Student: What is the target?

Tutor: It is a DUF3006 domain-containing protein from Eubacteriales, possibly just one domain of it. The site lies mainly on strands, with neighbouring loops and a helix.

Student: The target sequence is: MNPNEGFVEEIRETGATVVRLDRSRFVIARSALPDQARVGDFITQTNQKTFQIDPERTEKRRQELRRMTDSCMQ

The starting antibody Fv is: VH: EVQLVQSGAEVKKPGASVKVSCKASGYTFTYYEMYWVRQAPGQGLEWIGEIKPRSGATNFNEKFKSRATLTVDTSTSTAYLELSSLRSEDTAVYYCAREPYLQYWGQGTLVTVSS VL: DIQMTQSPSSLSASVGDRVTITCKASQNINNFLAWFQQKPGKAPKGLIRSASTLQSGVPSRFSGSGSGTDFTLTISSLQPEDFATYYCQQNNDDPPTFGQGTKVEIK

Backbone model:
């Protein structure tokens, strides 16, 4: 089973592209996306119609991106 | 740490209203929906509704839609449930809980409705 | 509304026992089922989301299985701190609904 969760890659007026951990992609309607979601947030399907931001996996990614930026500056 | 701290217990007469607060800390308040759930004595859990703190948008259990109001104050990171026209069957512990997964719950607020 | 029915309503078990609780939905809820633990005087605590995914910080002796209408919570080796009432909850359709609870008592 390929779960409906992943990192938001792109947000358009009609929908959003989401990248799973295995790098496969799926598209969701804009109405299914949390209104505060941003590119780079990890989202997970919480019921048939809606997605929510997963705070732990979102924060993990933000921390990884900070470490990569710091390494490049050295 | 994520915390949801609710207002204290209330005793009300039938026909009155009650307003329960839920103050959030330890996370970005506007990122996550807030649920309200109640538990009557000897009963299971019952969903009242939810609110999106950023937009103020709400969704209610039809059972409560005519009597329940959900609001937020984003400047104090506080969610509110107001329930009007109280009846004895509204006696319950009222909880706030945060999405996703309802991982964090308030400590509960006992509302007792008696004549 | 989707009815959630738990079995048994209560059970008694010893420390170390394998405990199994079932939850049946009145219609298909896919895998949108959660399990909660509640101790007296306390708020519920999330154990399992999406039928089988363990919540952060929950001991690995807890597991969930099932899809569609039939779901199971298993405690592989009951510990003294596991005395509680357990609830299932569906979030497939509005309104979200809970099972009536299963009380787990120690002998």
């Amino acid at each position: 089973m390929n779960p409906n969760e992943g990192f938001v890659e792109e947000i358009r007026e009609t929908g959003a592209t989401v990248v799973r951990l295995d790098r496969s992609r799926f598209v969701i309607a804009r109405s299914a996306l949390p209104d505060q979601a941003r590119v780079g947030d990890f989202i997970t399907q919480t019921n048939q119609k809606t997605f929510q931001i997963d705070p732990e996996r979102t924060e993990k990614r933000r921390q990884e991106l900070r470490r990569m930026t710091d390494s490049c500056m050295q | 740490e994520v915390q949801l701290v609710q207002s204290g217990a209330e005793v009300k007469k039938p026909g009155a209203s009650v307003k329960v607060s839920c103050k959030a800390s330890g996370y970005t308040f506007t990122y996550y929906e807030m649920y309200w759930v109640r538990q009557a004595p000897g009963q299971g859990l019952e969903w009242i509704g939810e609110i999106k703190p950023r937009s103020g948008a709400t969704n209610f259990n039809e059972k409560f839609k005519s009597r329940a109001t959900l609001t937020v104050d984003t400047s104090t990171s506080t969610a509110y449930l107001e329930l009007s026209s109280l009846r004895s069957e509204d006696t319950a512990v009222y909880y706030c809980a945060r999405e996703p997964y309802l991982q964090y719950w308030g400590q509960g607020t006992l509302v007792t409705v008696s004549s | 509304d989707i009815q959630m029915t738990q079995s048994p309503s209560s059970l008694s078990a010893s420390v170390g026992d394998r405990v199994t609780i079932t939850c049946k939905a009145s219609q298909n809820i896919n895998n949108f089922l959660a399990w909660f633990q509640q101790k007296p005087g306390k708020a519920p605590k999330g154990l399992i989301r999406s039928a089988s995914t363990l919540q952060s910080g929950v001991p690995s002796r807890f597991s969930g299985s099932g899809s569609g209408t039939d779901f199971t919570l298993t405690i592989s080796s009951l510990q003294p701190e596991d005395f509680a009432t357990y609830y299932c909850q569906q979030n497939n359709d509005d309104p979200p609904t809970f099972g009536q609870g299963t009380k787990v008592e120690i002998k």

How should I read the positions and results?

Tutor: Numbering is sequential along each chain. H: and L: mark the binder's heavy and light chains, and unprefixed residues are the target's. All structures and effects come from computation, not experiment.

Student: Is H:Glu33Pro/H:Tyr101Pro worth pursuing for binding?

Tutor: No, it is predicted to bind far worse than the start. H:Glu33 in CDR-H1 hydrogen-bonds to Gln52, while H:Tyr101 in CDR-H3 rests on Thr44 and hydrogen-bonds to Asp54. Proline side chains can make neither bond and may distort both loops. The variant has no reliable placement on the target.

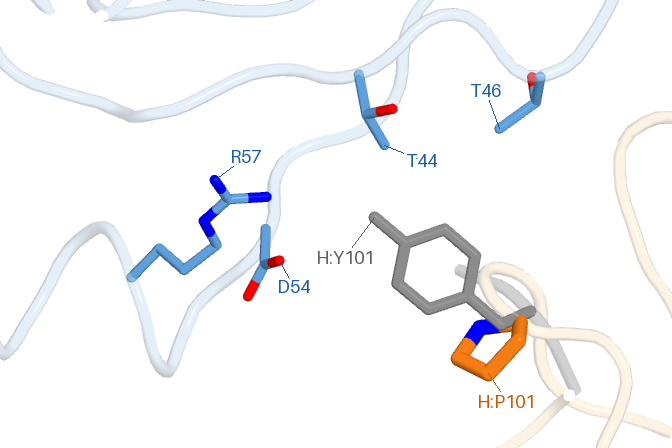
H:Tyr101Pro near Thr44, Thr46, Asp54 and Arg57, with the old side chain gray, the new one orange and target residues blue. Dashes in these pictures mark polar contacts in a single prediction; the text follows the consensus of the predictions, so the two can differ.

Student: How does H:Arg54Gln/L:Phe32Lys alter the interaction?

Tutor: The predicted interaction is greatly diminished. H:Arg54 in CDR-H2 leans on Gln36, and L:Phe32 in CDR-L1 covers Gln45, Thr46, Asn47 and Gln48. A flexible, charged lysine probably replaces that flat ring poorly, but the new contacts are uncertain and either substitution could be responsible.

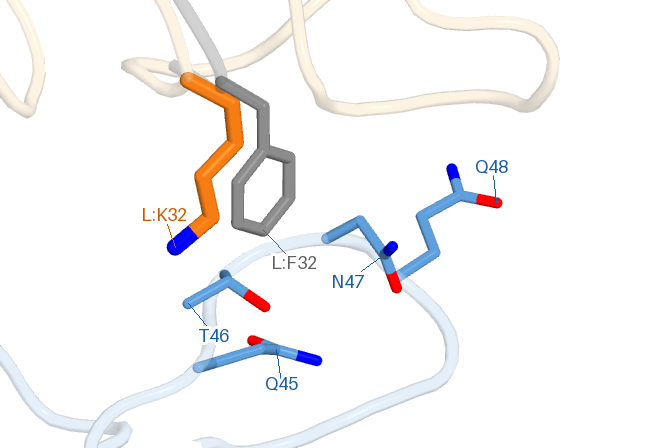
L:Phe32Lys beside Gln45, Thr46, Asn47 and Gln48.

Student: Is H:Tyr31Asp/H:Glu33Phe predicted to be the better binder?

Tutor: Yes, predicted better, and it becomes the best design so far. H:Tyr31 in CDR-H1 lies against Gln36 and Ile53 and hydrogen-bonds to Arg38 and Arg62. Aspartate gives up that packing and the Arg38 bond, but keeps a backbone hydrogen bond to Gln36 and forms a salt bridge with Arg62.

H:Phe33 sits against Gln52 without the glutamate's hydrogen bond, and H:Glu99 now supplies one. H:Arg98 also gains contact with Pro55, and H:Tyr101 settles against Asp54. Either substitution, or both, may account for the gain.

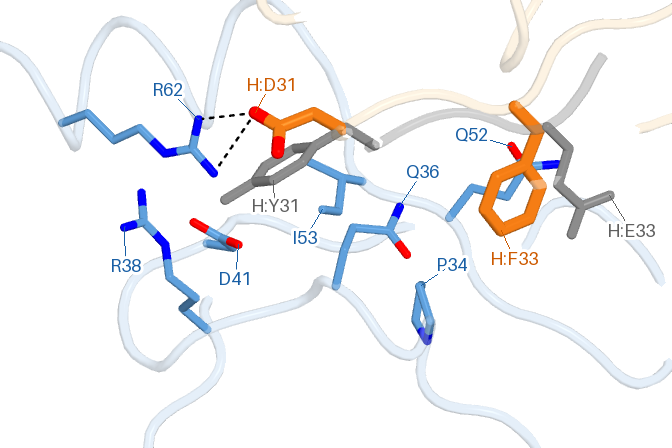
H:Tyr31Asp/H:Glu33Phe with target residues including Gln36, Arg38, Gln52, Ile53 and Arg62.

Student: Would H:Glu99Tyr/L:Asn30Val bind better or worse than that design?

Tutor: Far worse, in the prediction, with no dependable complex. L:Asn30 in CDR-L1 only grazes Gln48, whereas H:Glu99 in CDR-H3 both touches and hydrogen-bonds to Gln52. Putting a bulky ring in the glutamate's place is the likelier problem, though this step doesn't isolate it.

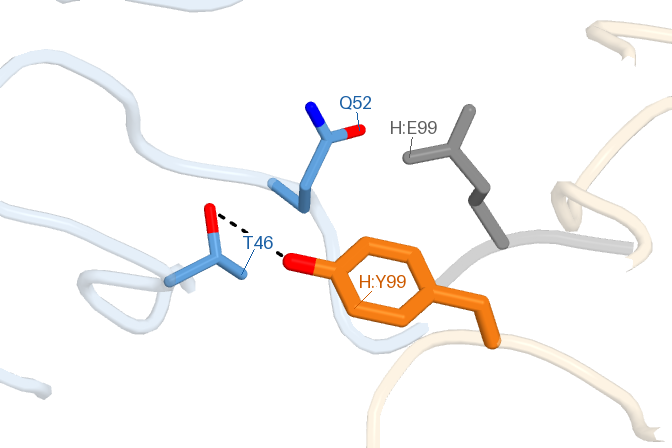
H:Glu99Tyr near Thr46 and Gln52.

Student: Is H:Glu99Pro/L:Asn92Asp worth pursuing?

Tutor: No, expected binding is far worse, and the binder's position is unresolved. Proline cannot keep the glutamate's bond to Gln52. L:Asn92 in CDR-L3 hydrogen-bonds to Gln48, and aspartate has a similar shape but adds charge and lacks the amide donor. Both changes may disturb the pairing with target glutamines.

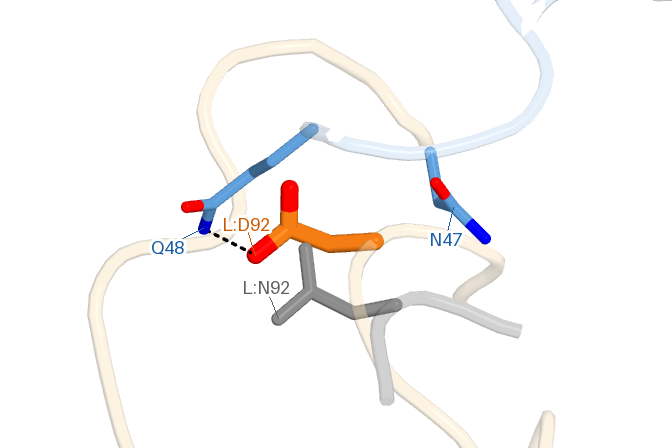
L:Asn92Asp beside Asn47 and Gln48.

Student: What does H:Asp31Ala/L:Phe32Ala do to the interaction?

Tutor: It sharply weakens the modelled interaction and leaves no trustworthy arrangement. Alanine cannot form the aspartate's salt bridge to Arg62, and a methyl group can hardly cover Gln45 through Gln48 as the phenylalanine does. The two costs can't be separated.

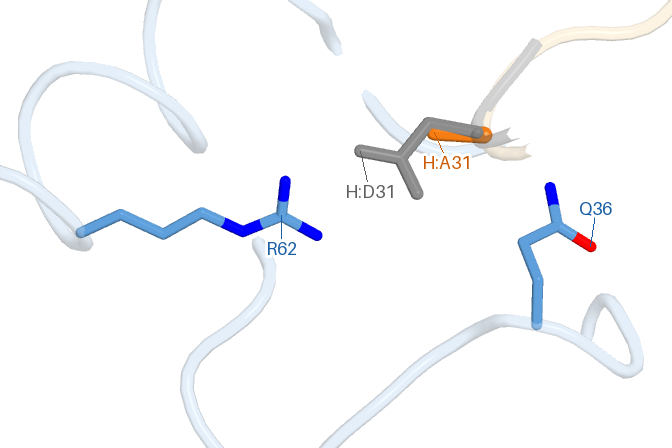
H:Asp31Ala near Gln36 and Arg62, with the variant laid onto the earlier design's pose.

Student: Is L:Phe32Tyr/L:Asn91Thr predicted to bind better?

Tutor: No, predicted far worse. Tyrosine keeps the ring but adds a hydroxyl that needs room and a partner. L:Asn91 in CDR-L3 hydrogen-bonds to the Thr46 backbone, which the shorter threonine may not reach. With no convincing bound structure, these are only possibilities.

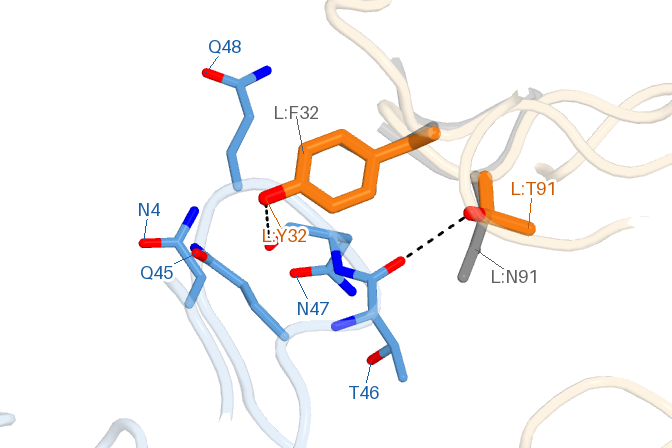
L:Phe32Tyr/L:Asn91Thr near Asn4, Gln45, Thr46, Asn47 and Gln48.

Student: Would H:Tyr101Lys/L:Phe32Asn bind better or worse?

Tutor: Far worse than the best design so far, by prediction. Two rings go at once: the tyrosine against Thr44, Asp54 and Pro55, and the phenylalanine over Gln45 through Gln48. Lysine could in principle pair with Asp54, but no credible complex emerges, perhaps because so much packing surface is gone.

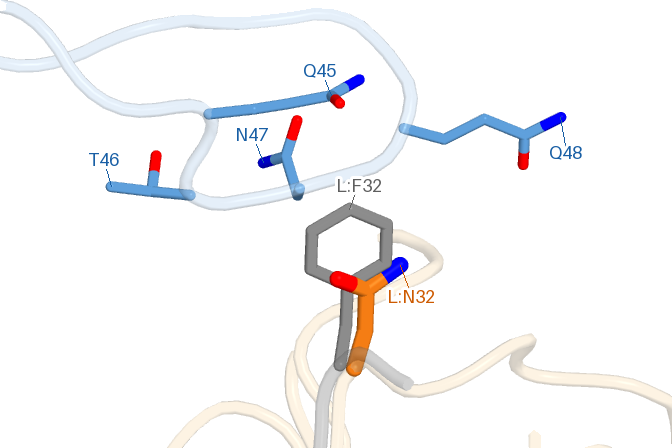
L:Phe32Asn beside Gln45, Thr46, Asn47 and Gln48, with the variant laid onto the earlier design's pose.

Student: Is H:Phe33Pro/H:Tyr101Pro worth pursuing?

Tutor: No, its computed binding is far worse, and its placement is again uncertain. These are the prolines of the first step in a new background. They remove the ring against Gln52 and the hydroxyl available to Asp54, and may also strain the loops.

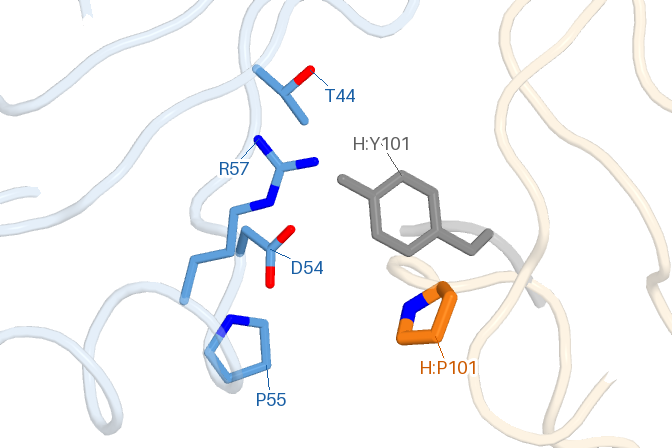
H:Tyr101Pro near Thr44, Asp54, Pro55 and Arg57.

Student: How does H:Tyr101Met/L:Asn30Gly change the interaction?

Tutor: It is predicted to be much weaker, with no clear docking. Methionine is hydrophobic but lacks tyrosine's flat face and its hydrogen bond to Asp54. Glycine gives up only a marginal touch on Gln48, though it may loosen its loop. Losing the tyrosine seems the more plausible cause.

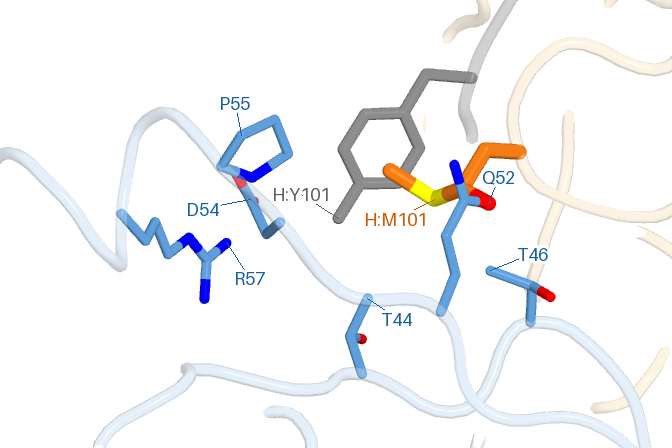
H:Tyr101Met with Thr44, Thr46, Gln52, Asp54, Pro55 and Arg57.

Student: Is H:Tyr32Asn/H:Arg98Pro predicted to be the better binder?

Tutor: No, predicted worse, though by less than the earlier losses. H:Tyr32 in CDR-H1 lies on Ile53 and Pro55, and H:Arg98 in CDR-H3 also meets Pro55. The shorter replacements probably leave this nonpolar patch less covered, but their contacts can't be assigned reliably.

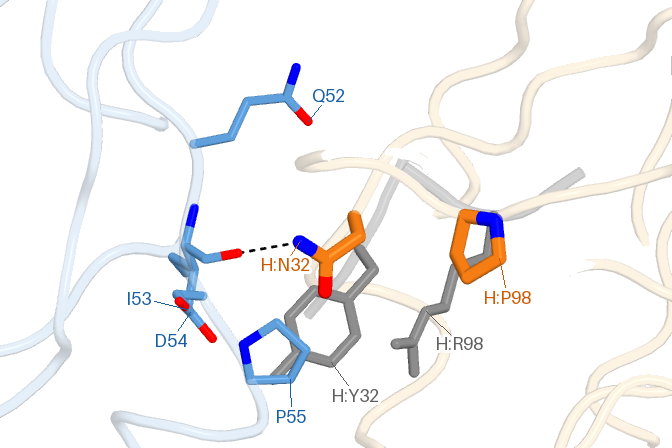
H:Tyr32Asn/H:Arg98Pro near Gln52, Ile53, Asp54 and Pro55.

Student: Would H:Tyr32Trp/H:Phe33Arg bind better or worse?

Tutor: The prediction is far worse, without a settled binding position. Tryptophan might fit Ile53 and Pro55 less well than tyrosine, while arginine swaps the ring against Gln52 for a long, positive side chain. Either could upset the fit.

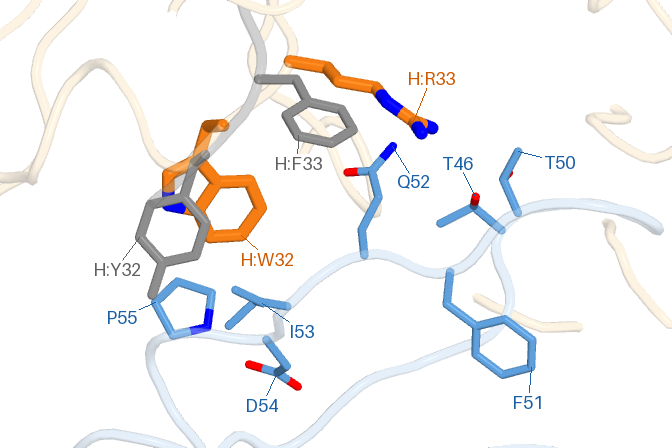
H:Tyr32Trp/H:Phe33Arg with target residues including Gln52, Ile53, Asp54 and Pro55.

Student: Is H:Asp31Leu/H:Gln103Gly worth pursuing?

Tutor: Yes, it is predicted to bind far better and becomes the best design so far. The aspartate's links to Gln36 and Arg62 go, and the binder shifts, with leucine resting on Pro55, a natural nonpolar partner. H:Tyr32 leaves Ile53 and gains a hydrogen bond to the Glu56 backbone. H:Arg98 and H:Pro100 leave Pro55, the latter gaining Thr44, and framework residue L:Arg49 forms a salt bridge with Glu5.

Position 103 in CDR-H3 has no steady target contact before or after, but glycine could help reshape the loop, so leucine can't take sole credit.

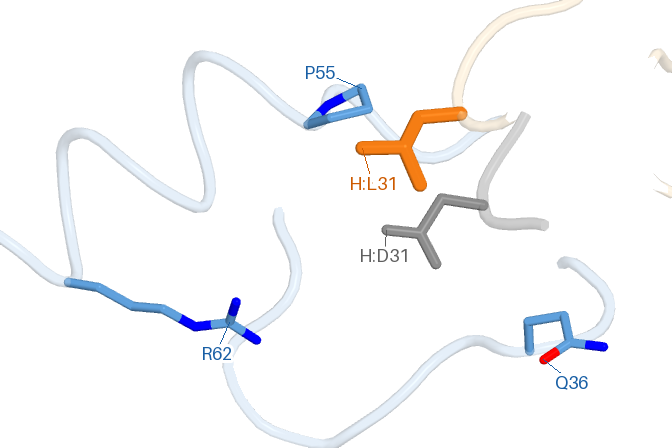
H:Asp31Leu with Gln36, Pro55 and Arg62.

Student: How does H:Pro100His/L:Asn92Asp alter the interaction?

Tutor: It greatly diminishes the predicted interaction, and the bound arrangement becomes doubtful. H:Pro100 fits against Thr44 and Gln52, where histidine would add bulk and remove a constraint on CDR-H3. L:Asn92 now simply rests on Gln48. Aspartate there has appeared in two losing pairs, so the charge may be unwelcome.

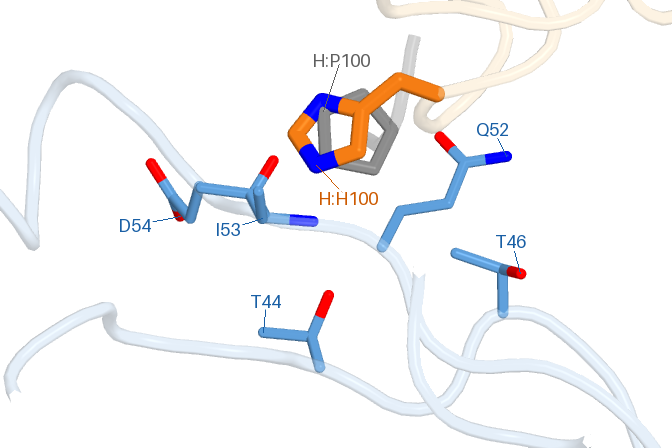
H:Pro100His near Thr44, Thr46, Gln52, Ile53 and Asp54.

Student: Is L:Asn91Gln/L:Asn92Trp predicted to bind better?

Tutor: Yes, predicted better, so it is the new best design so far. L:Gln91 loses the asparagine's bond to the Thr46 backbone and only brushes Thr46, Asn47 and Gln48. L:Trp92 lies against Gln48, and its backbone hydrogen-bonds to both that residue's backbone and its side chain. This closer engagement plausibly outweighs the losses, which include the L:Phe32 contact with Gln48 and an L:Thr53 bond to Asn2. Neither substitution is tested alone.

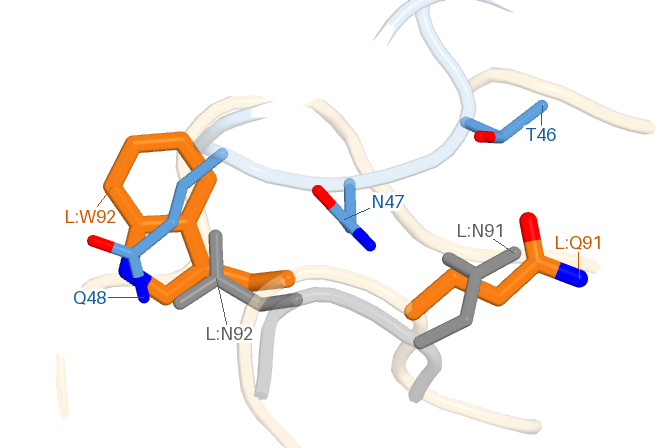
L:Asn91Gln/L:Asn92Trp beside Thr46, Asn47 and Gln48.

Student: Would H:Tyr32Lys/L:Gln91His bind better or worse?

Tutor: Far worse, according to the prediction. Lysine stays on Pro55 and trades the bond to the Glu56 backbone for a salt bridge with Glu56, while histidine restores a bond to the Thr46 backbone. However, H:Pro100 loses Gln52, L:Asn31 loses its bond to Asn4, and L:Ser50 loses its bond to Asn2. Those losses may matter, but the contacts don't fully explain so large a drop.

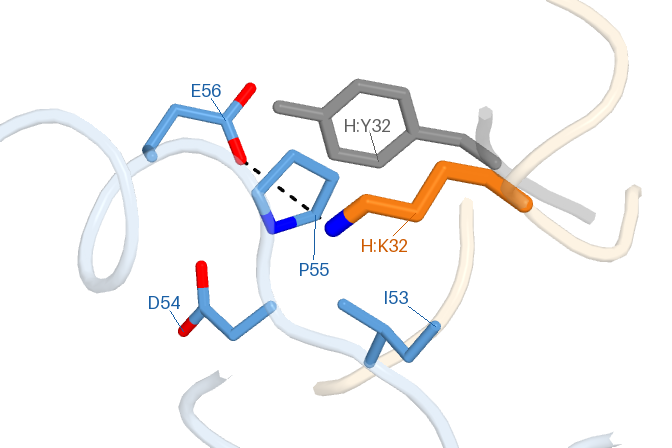
H:Tyr32Lys near Ile53, Asp54, Pro55 and Glu56.

Student: Which design is best overall?

Tutor: The one carrying H:Tyr31Leu/H:Glu33Phe/H:Gln103Gly/L:Asn91Gln/L:Asn92Trp. It has a confidently modelled interface and is predicted to bind far better than the start.

Its sequence is: VH: EVQLVQSGAEVKKPGASVKVSCKASGYTFTLYFMYWVRQAPGQGLEWIGEIKPRSGATNFNEKFKSRATLTVDTSTSTAYLELSSLRSEDTAVYYCAREPYLGYWGQGTLVTVSS VL: DIQMTQSPSSLSASVGDRVTITCKASQNINNFLAWFQQKPGKAPKGLIRSASTLQSGVPSRFSGSGSGTDFTLTISSLQPEDFATYYCQQQWDDPPTFGQGTKVEIK

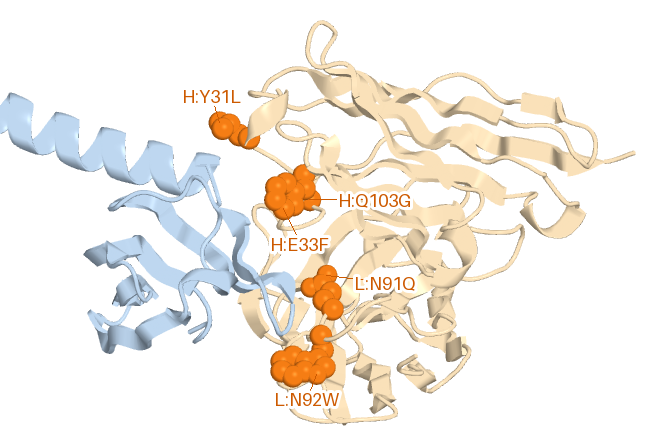
The final complex, with the target pale blue, the binder pale orange and side chains that differ from the start as orange spheres.

Student: So what does this target want from a binder?

Tutor: The predictions favor nonpolar and aromatic surfaces backed by well-placed hydrogen bonds. In the heavy chain, H:Leu31 and H:Tyr32 cover Pro55, alongside a flexible H:Gly103 away from the target. H:Phe33 and the hydrogen-bonding H:Glu99 meet Gln52, compact H:Pro100 fits against Thr44 and Gln52, and H:Tyr101 offers a ring to Thr44 and a hydrogen bond to Asp54.

In the light chain, they favor the rings of L:Phe32 over Gln45 through Asn47 and L:Trp92 at Gln48, with polar support from L:Asn31, L:Arg49 and L:Ser50 at the target's N-terminus.

They disfavor replacing H:Tyr32, H:Glu99, H:Pro100, H:Tyr101 or L:Phe32, putting proline or arginine at heavy position 33, and putting aspartate at light position 92. Since every step changes two residues, these warnings rest on pairs. A salt bridge is no guarantee either, as predicted binding can rise when one is given up and fall when one is added.